# Fitting a nanobody to an acidic face of arsenate reductase

How does a protein grip a surface where carboxylates lie beside small nonpolar side chains? Covering the nonpolar groups is favorable, but charged groups give up their water reluctantly. This is the problem posed by a largely helical site on an arsenate reductase from Planctomycetaceae.

The target sequence is: MATTVNWYYHRKNCNTCKKMEAFLEDQEANVKELTIANKVRYDGEKALELAQAASKVYIAKGKKLYAFDMKKDSPSDDELLKHMLGPHGNLRAPVVVKGKTLFVGFLEEEFTELF

The starting nanobody is: QVQLVESGGGLVQAGGSLRLSCAASGFTFEIVTMAWYRQAPGKEREWVAAIYVRNGNTRYADSVKGRFTISRDNAKNTVYLQMNSLKPEDTAVYYCNVTEVNEDFTLTDYWGQGTQVTVSA

Co-folded model of the target and the binder:
Amino acid sequence: MATTVNWYYHRKNCNTCKKMEAFLEDQEANVKELTIANKVRYDGEKALELAQAASKVYIAKGKKLYAFDMKKDSPSDDELLKHMLGPHGNLRAPVVVKGKTLFVGFLEEEFTELF
Amino acid sequence: QVQLVESGGGLVQAGGSLRLSCAASGFTFEIVTMAWYRQAPGKEREWVAAIYVRNGNTRYADSVKGRFTISRDNAKNTVYLQMNSLKPEDTAVYYCNVTEVNEDFTLTDYWGQGTQVTVSA
Repeated sequence: MATTVNWYYHRKNCNTCKKMEAFLEDQEANVKELTIANKVRYDGEKALELAQAASKVYIAKGKKLYAFDMKKDSPSDDELLKHMLGPHGNLRAPVVVKGKTLFVGFLEEEFTELF
Repeated sequence: QVQLVESGGGLVQAGGSLRLSCAASGFTFEIVTMAWYRQAPGKEREWVAAIYVRNGNTRYADSVKGRFTISRDNAKNTVYLQMNSLKPEDTAVYYCNVTEVNEDFTLTDYWGQGTQVTVSA
């Protein structure tokens, strides 16, 4: 059964995005909606809307995975934004929504277990 | 048929106060965010304040922090913006924004028609 990805936010000329793209191909993901980050930027308020709509949020930053259960952990807005935004205050890429789970960044081994 | 009914705009002297209201109805799915935006003549629409339904957290643009308060009546799906210490720079059309999420994680933004706020010197 093909895995459905509700939304994929991809930045061209981004090595992490290339890795996520290859991963999605390996998963045989059916991507319902694609947005190109180079053309569409999202600010911190949009990032918070995405996180607040999700049940689970996983954020890869460097080699570290940050995991949030959006009901039980009750993370602060600032804690979420610290990990979701790049240095210029825009939503990082890549981003994937699968069901009610939000993935930001990419760590292959960790995301394989969580996907 | 989603409906957003805004009220409370008007003309006020600098230093004065206004309270904006937006009654939201007709949603089928979960409301994630209720927010206020504003647009001054010749400028792009800018975010002012937001309240996140799930945890109740509020956020404010730096230009209004300490002067404006966003709040929400859960029972009526009504969002308010209390605007104190108003400045001529606050003159704009103020828009209510509501974000809904469906079962397939599609976020849909709904916008009110706007209410004019004019702050005289």

All structures and outcomes here come from computation, and none has been checked by experiment. Residues are numbered sequentially along each chain, without an antibody numbering scheme. Each step makes one replacement in the template, meaning the best design so far.

## CDR3 and the nonpolar patch

The binder's Phe105 rests against the target's Leu50, Ala53, Ala54 and Val97. What does adding a hydroxyl, through Phe105→Tyr, do? The variant is predicted to bind far more weakly, and no reliable binding geometry emerges. The hydroxyl probably lacks room or a polar partner in this patch.

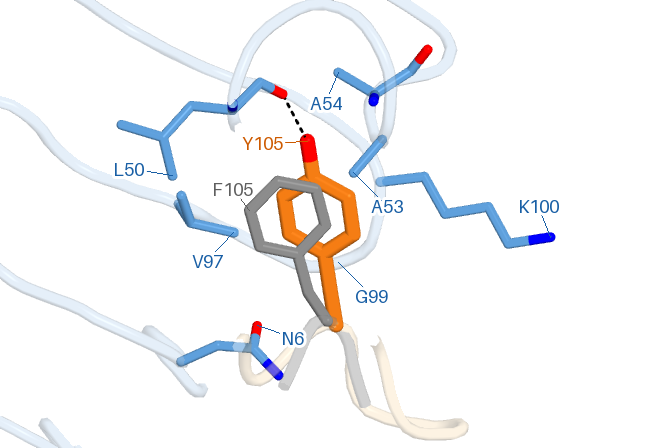
Phe105→Tyr near the target's Leu50, Ala53, Ala54 and Val97, with the old side chain gray, the new one orange and target residues blue. Here and below, any dashes link polar atoms that lie close in one sampled model; the discussion ignores those that don't recur across predictions.

How does a smaller ring, Phe105→His, fare against the same patch? Predicted binding is again much weaker, with the placement uncertain. Both replacements add polarity, which suggests that the patch prefers a purely hydrocarbon ring.

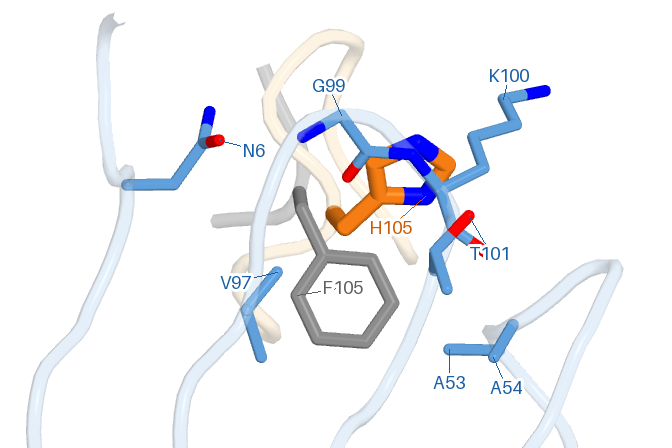
Phe105→His, laid onto the template's pose, near the target's Ala53, Ala54 and Val97.

Nearby, the binder's Leu107 touches the target's Glu49 and Leu50. What follows from Leu107→Trp? It is predicted to be strongly deleterious and gives no dependable complex. The rigid indole may be too bulky for the space leucine occupies.

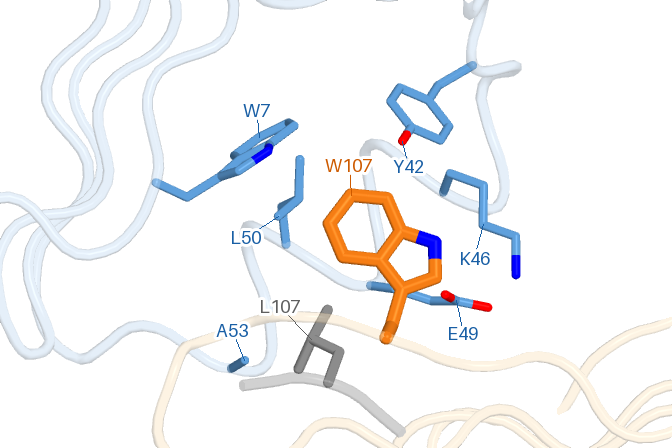
Leu107→Trp with the target's Lys46, Glu49, Leu50 and Ala53.

## Along the target helix

In CDR1, Val32 lies against the target's Gln52 and Ala53. What if it is lengthened by Val32→Met? Modelled binding weakens sharply, and the new contacts cannot be trusted. A compact side chain plausibly lets the loop sit closer to the helix.

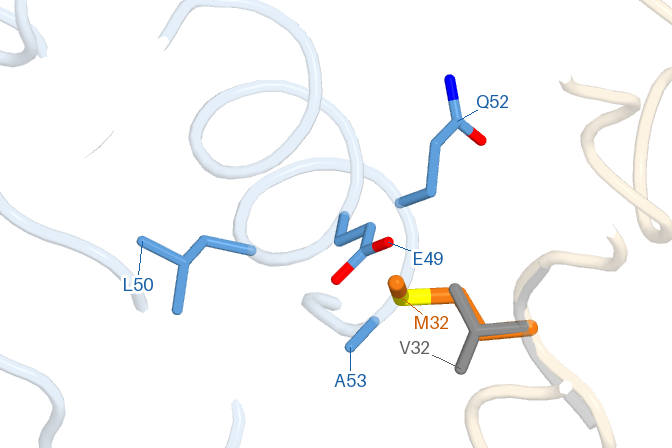
Val32→Met, laid onto the template's pose, beside the target's Gln52 and Ala53.

The binder's Thr99, in CDR3, leans on the target's Glu49. How does Thr99→Glu compare? This design is predicted to bind much more weakly, with no settled orientation. Repulsion between neighboring carboxylates is the likely cause.

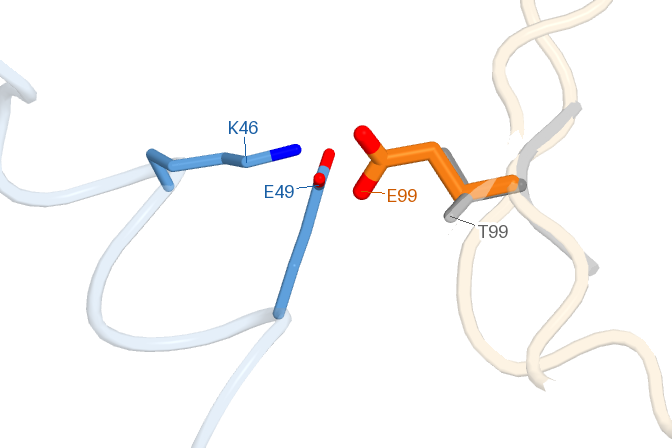
Thr99→Glu, laid onto the template's pose, with the target's Lys46 and Glu49.

## The polar contacts of CDR2

The binder's Arg54 hydrogen-bonds to the backbone of the target's Gln52 and Ala54 and touches its Ala53. What comes of reversing the charge with Arg54→Glu? A large loss of binding is predicted, leaving the complex poorly defined. Arginine can donate hydrogen bonds to backbone carbonyls, whereas glutamate cannot, which may explain the loss.

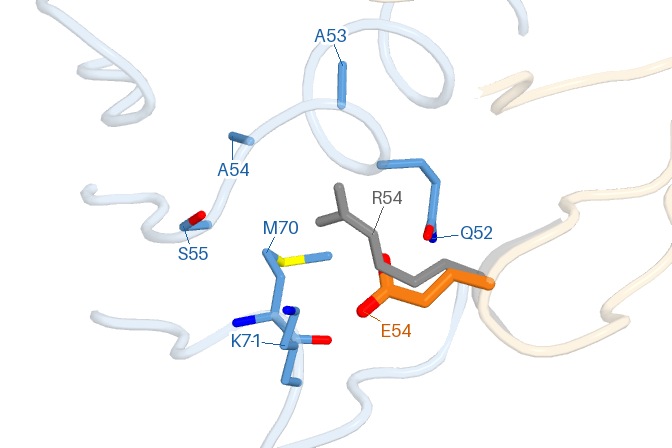
Arg54→Glu, laid onto the template's pose, near the target's Gln52, Ala53 and Ala54.

The binder's Asn57 forms a hydrogen bond with the target's Asp77. Does Asn57→Asp, which preserves the shape, make a difference? It is predicted to be highly deleterious, and no trustworthy arrangement results. It presumably trades a hydrogen-bond donor for a repelling charge.

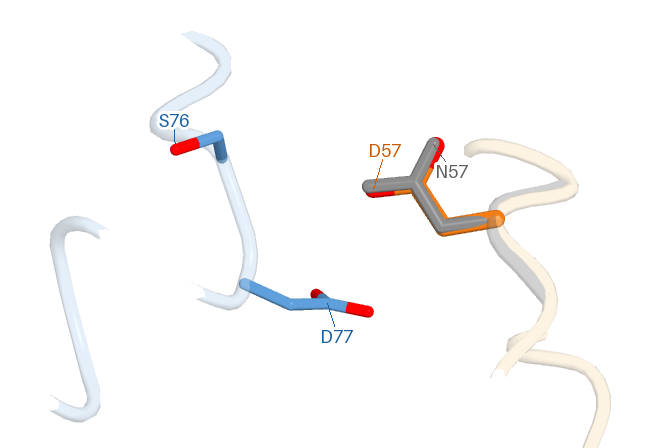
Asn57→Asp, laid onto the template's pose, beside the target's Ser76 and Asp77.

## The CDR3 tip and the neighbors of Glu49

The binder's Asp104 uses its backbone to hydrogen-bond to the target's Asn6. What does the extra methylene of Asp104→Glu do? The variant is predicted to bind far more tightly and becomes the template. Glu104 keeps the backbone bond and forms a salt bridge with the target's Lys32, so longer reach may be the advantage. Elsewhere, the binder's Arg59 shifts a salt bridge from the target's Asp78 to Asp77, and the binder's Thr99 gains a hydrogen bond to the target's Glu49.

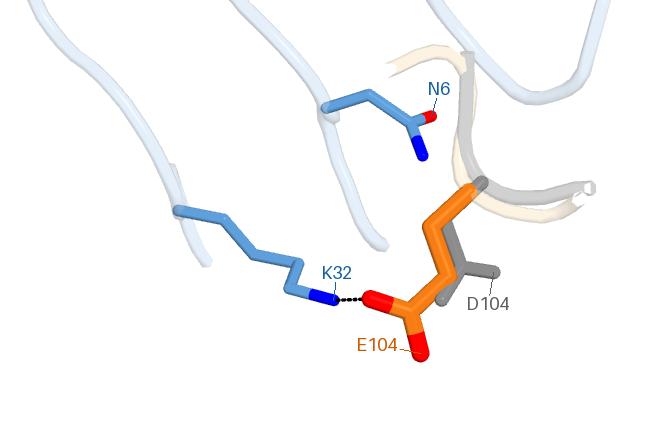
Asp104→Glu with the target's Asn6 and Lys32.

The binder's Thr99 now both touches and hydrogen-bonds to the target's Glu49. What happens when Thr99→Val swaps its hydroxyl for a methyl? The replacement is predicted to be beneficial and is carried forward. Val99 still touches that glutamate, without the hydrogen bond, while the binder's Arg54 loses contact with the target's Ala53. These contacts do not explain the gain; valine may support the base of CDR3 better.

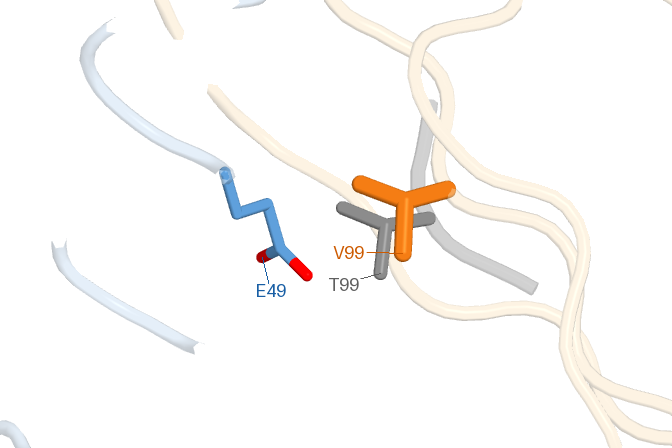
Thr99→Val beside the target's Glu49.

In CDR1, Thr33 only grazes the target's Glu49. How does Thr33→Asn fare? Tighter binding is predicted, making this the new template. Asn33 hydrogen-bonds to the glutamate. The binder's Val32 and Tyr52 also come into contact with it, Tyr52 bonding to its backbone, as Val99 draws away. The gain could reflect either the Asn33 bond or this wider resettling.

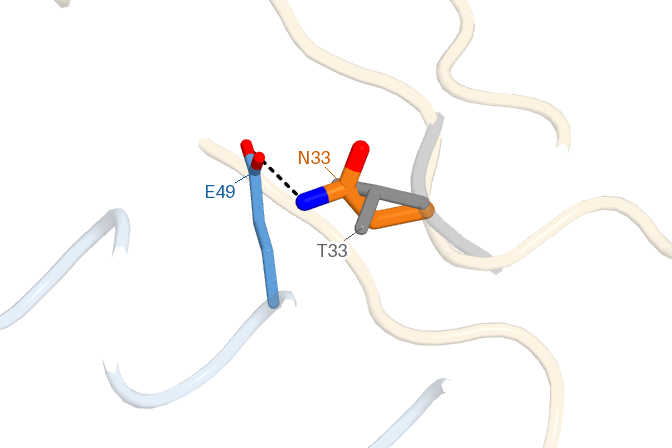
Thr33→Asn beside the target's Glu49.

## The flanks of CDR3 and CDR2

The binder's Glu103 makes only glancing contact with the target's Lys100. What is the effect of Glu103→Leu? It is predicted to be neutral, so the template stays. Leu103 finds no lasting partner, suggesting that this position contributes little.

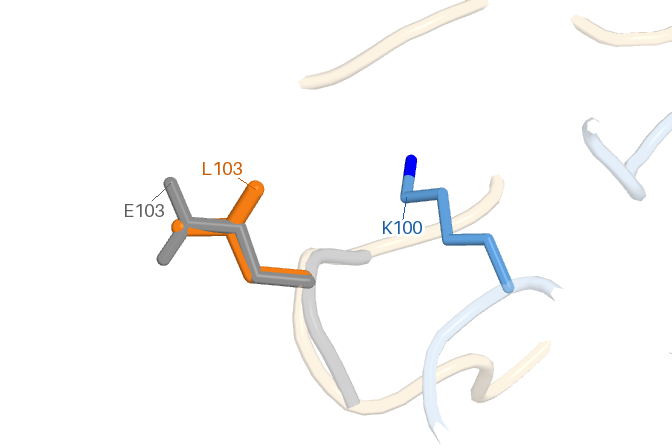
Glu103→Leu near the target's Lys100.

The binder's Val99 now scarcely reaches the target's Glu49. What does Val99→Pro change? Predicted binding falls steeply, and the nanobody has no clear placement. Proline removes a backbone NH and restricts the chain, probably distorting the base of CDR3.

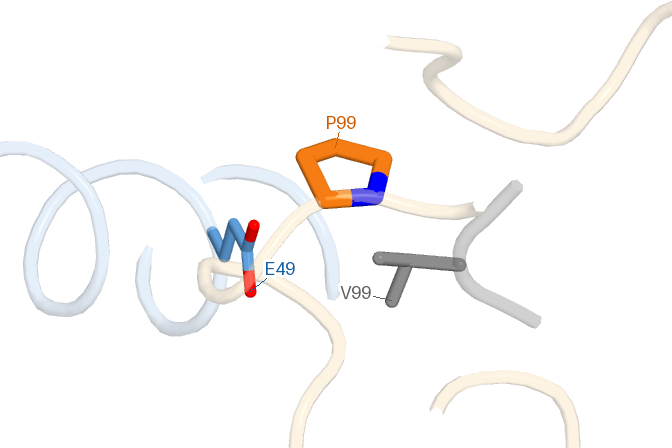
Val99→Pro, laid onto the template's pose, near the target's Glu49.

The binder's Asn57 still hydrogen-bonds to the target's Asp77. How does a positive charge, from Asn57→Arg, play out? Predicted binding is about the same, and the template keeps asparagine. Arg57 forms a salt bridge with that aspartate and bonds to the backbone of the target's Ser74 and Pro75, while the binder's Leu107 picks up the target's Leu50. The cost of desolvating and ordering a long side chain may cancel these additions.

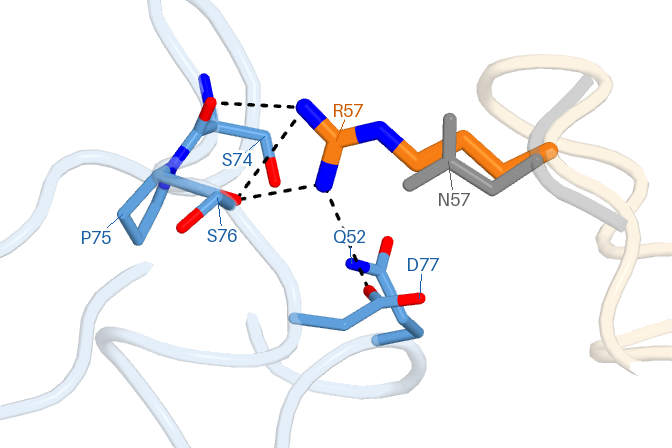
Asn57→Arg with the target's Ser74, Pro75 and Asp77.

The binder's Arg54 retains its bonds to the backbone of the target's Gln52 and Ala54 and now touches its Met70. What results from Arg54→Pro? The design is predicted to bind far more weakly, without a convincing geometry. Like glutamate, proline cannot donate those bonds, and it may also bend CDR2.

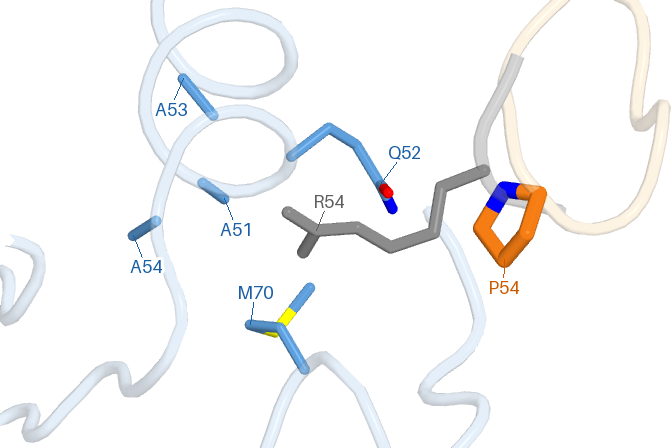
Arg54→Pro, laid onto the template's pose, near the target's Gln52, Ala54 and Met70.

## Side chains facing Glu49

The binder's Asn33 hydrogen-bonds to the target's Glu49. What does shortening it through Asn33→Ser do? The replacement is predicted to be neutral and is not kept. Ser33 hardly meets the glutamate, the binder's Tyr52 moves its bond from the target's Glu49 backbone to that of Glu45, and the binder's Leu107 contacts the target's Leu50. The Asn33 bond thus seems dispensable, and the earlier gain may owe more to removing threonine's branch.

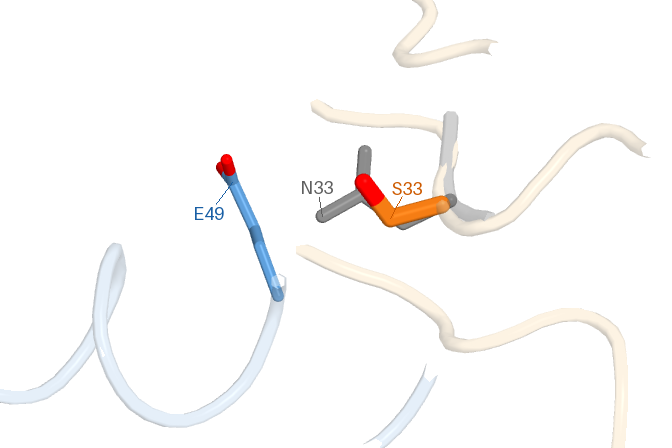
Asn33→Ser beside the target's Glu49.

With the binder's Val99 just brushing the target's Glu49, what does the larger side chain of Val99→Ile bring? Predicted binding is essentially unchanged, and valine stays. Ile99 rests against the glutamate, but the binder's Asn33 loses its hydrogen bond there, perhaps an even trade.

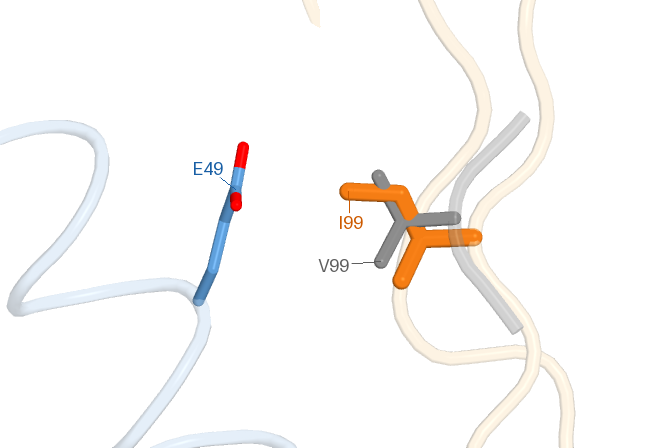
Val99→Ile beside the target's Glu49.

## The interface as a whole

The best design combines Asp104→Glu, Thr99→Val and Thr33→Asn, and is predicted to bind far more tightly than the start, in a well-defined complex.

Its sequence is: QVQLVESGGGLVQAGGSLRLSCAASGFTFEIVNMAWYRQAPGKEREWVAAIYVRNGNTRYADSVKGRFTISRDNAKNTVYLQMNSLKPEDTAVYYCNVVEVNEEFTLTDYWGQGTQVTVSA

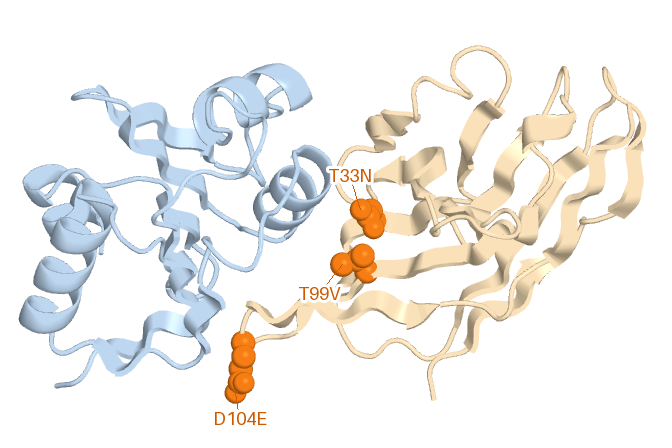
The final complex, with the target pale blue, the binder pale orange and side chains that differ from the start as orange spheres.

The predictions favor a binder that covers the area around the target's Ala53 with nonpolar groups of the proper size: an unsubstituted ring at Phe105, a moderate aliphatic chain at Leu107 and a compact one at Val32. In CDR2, they favor a donor for the target's backbone at Arg54 and an amide or positive charge at position 57. The binder's Tyr52 and Arg59 also line the interface, though neither is varied.

Glutamate is favored over aspartate at binder position 104, although its salt bridge to the target's Lys32 does not persist in the final model. Facing the target's Glu49, valine or isoleucine suits position 99, and asparagine or serine suits position 33. The predictions argue against new carboxylates at binder positions 54, 57 and 99, polar rings at 105, extra bulk at 32 and 107, and proline at 54 or 99.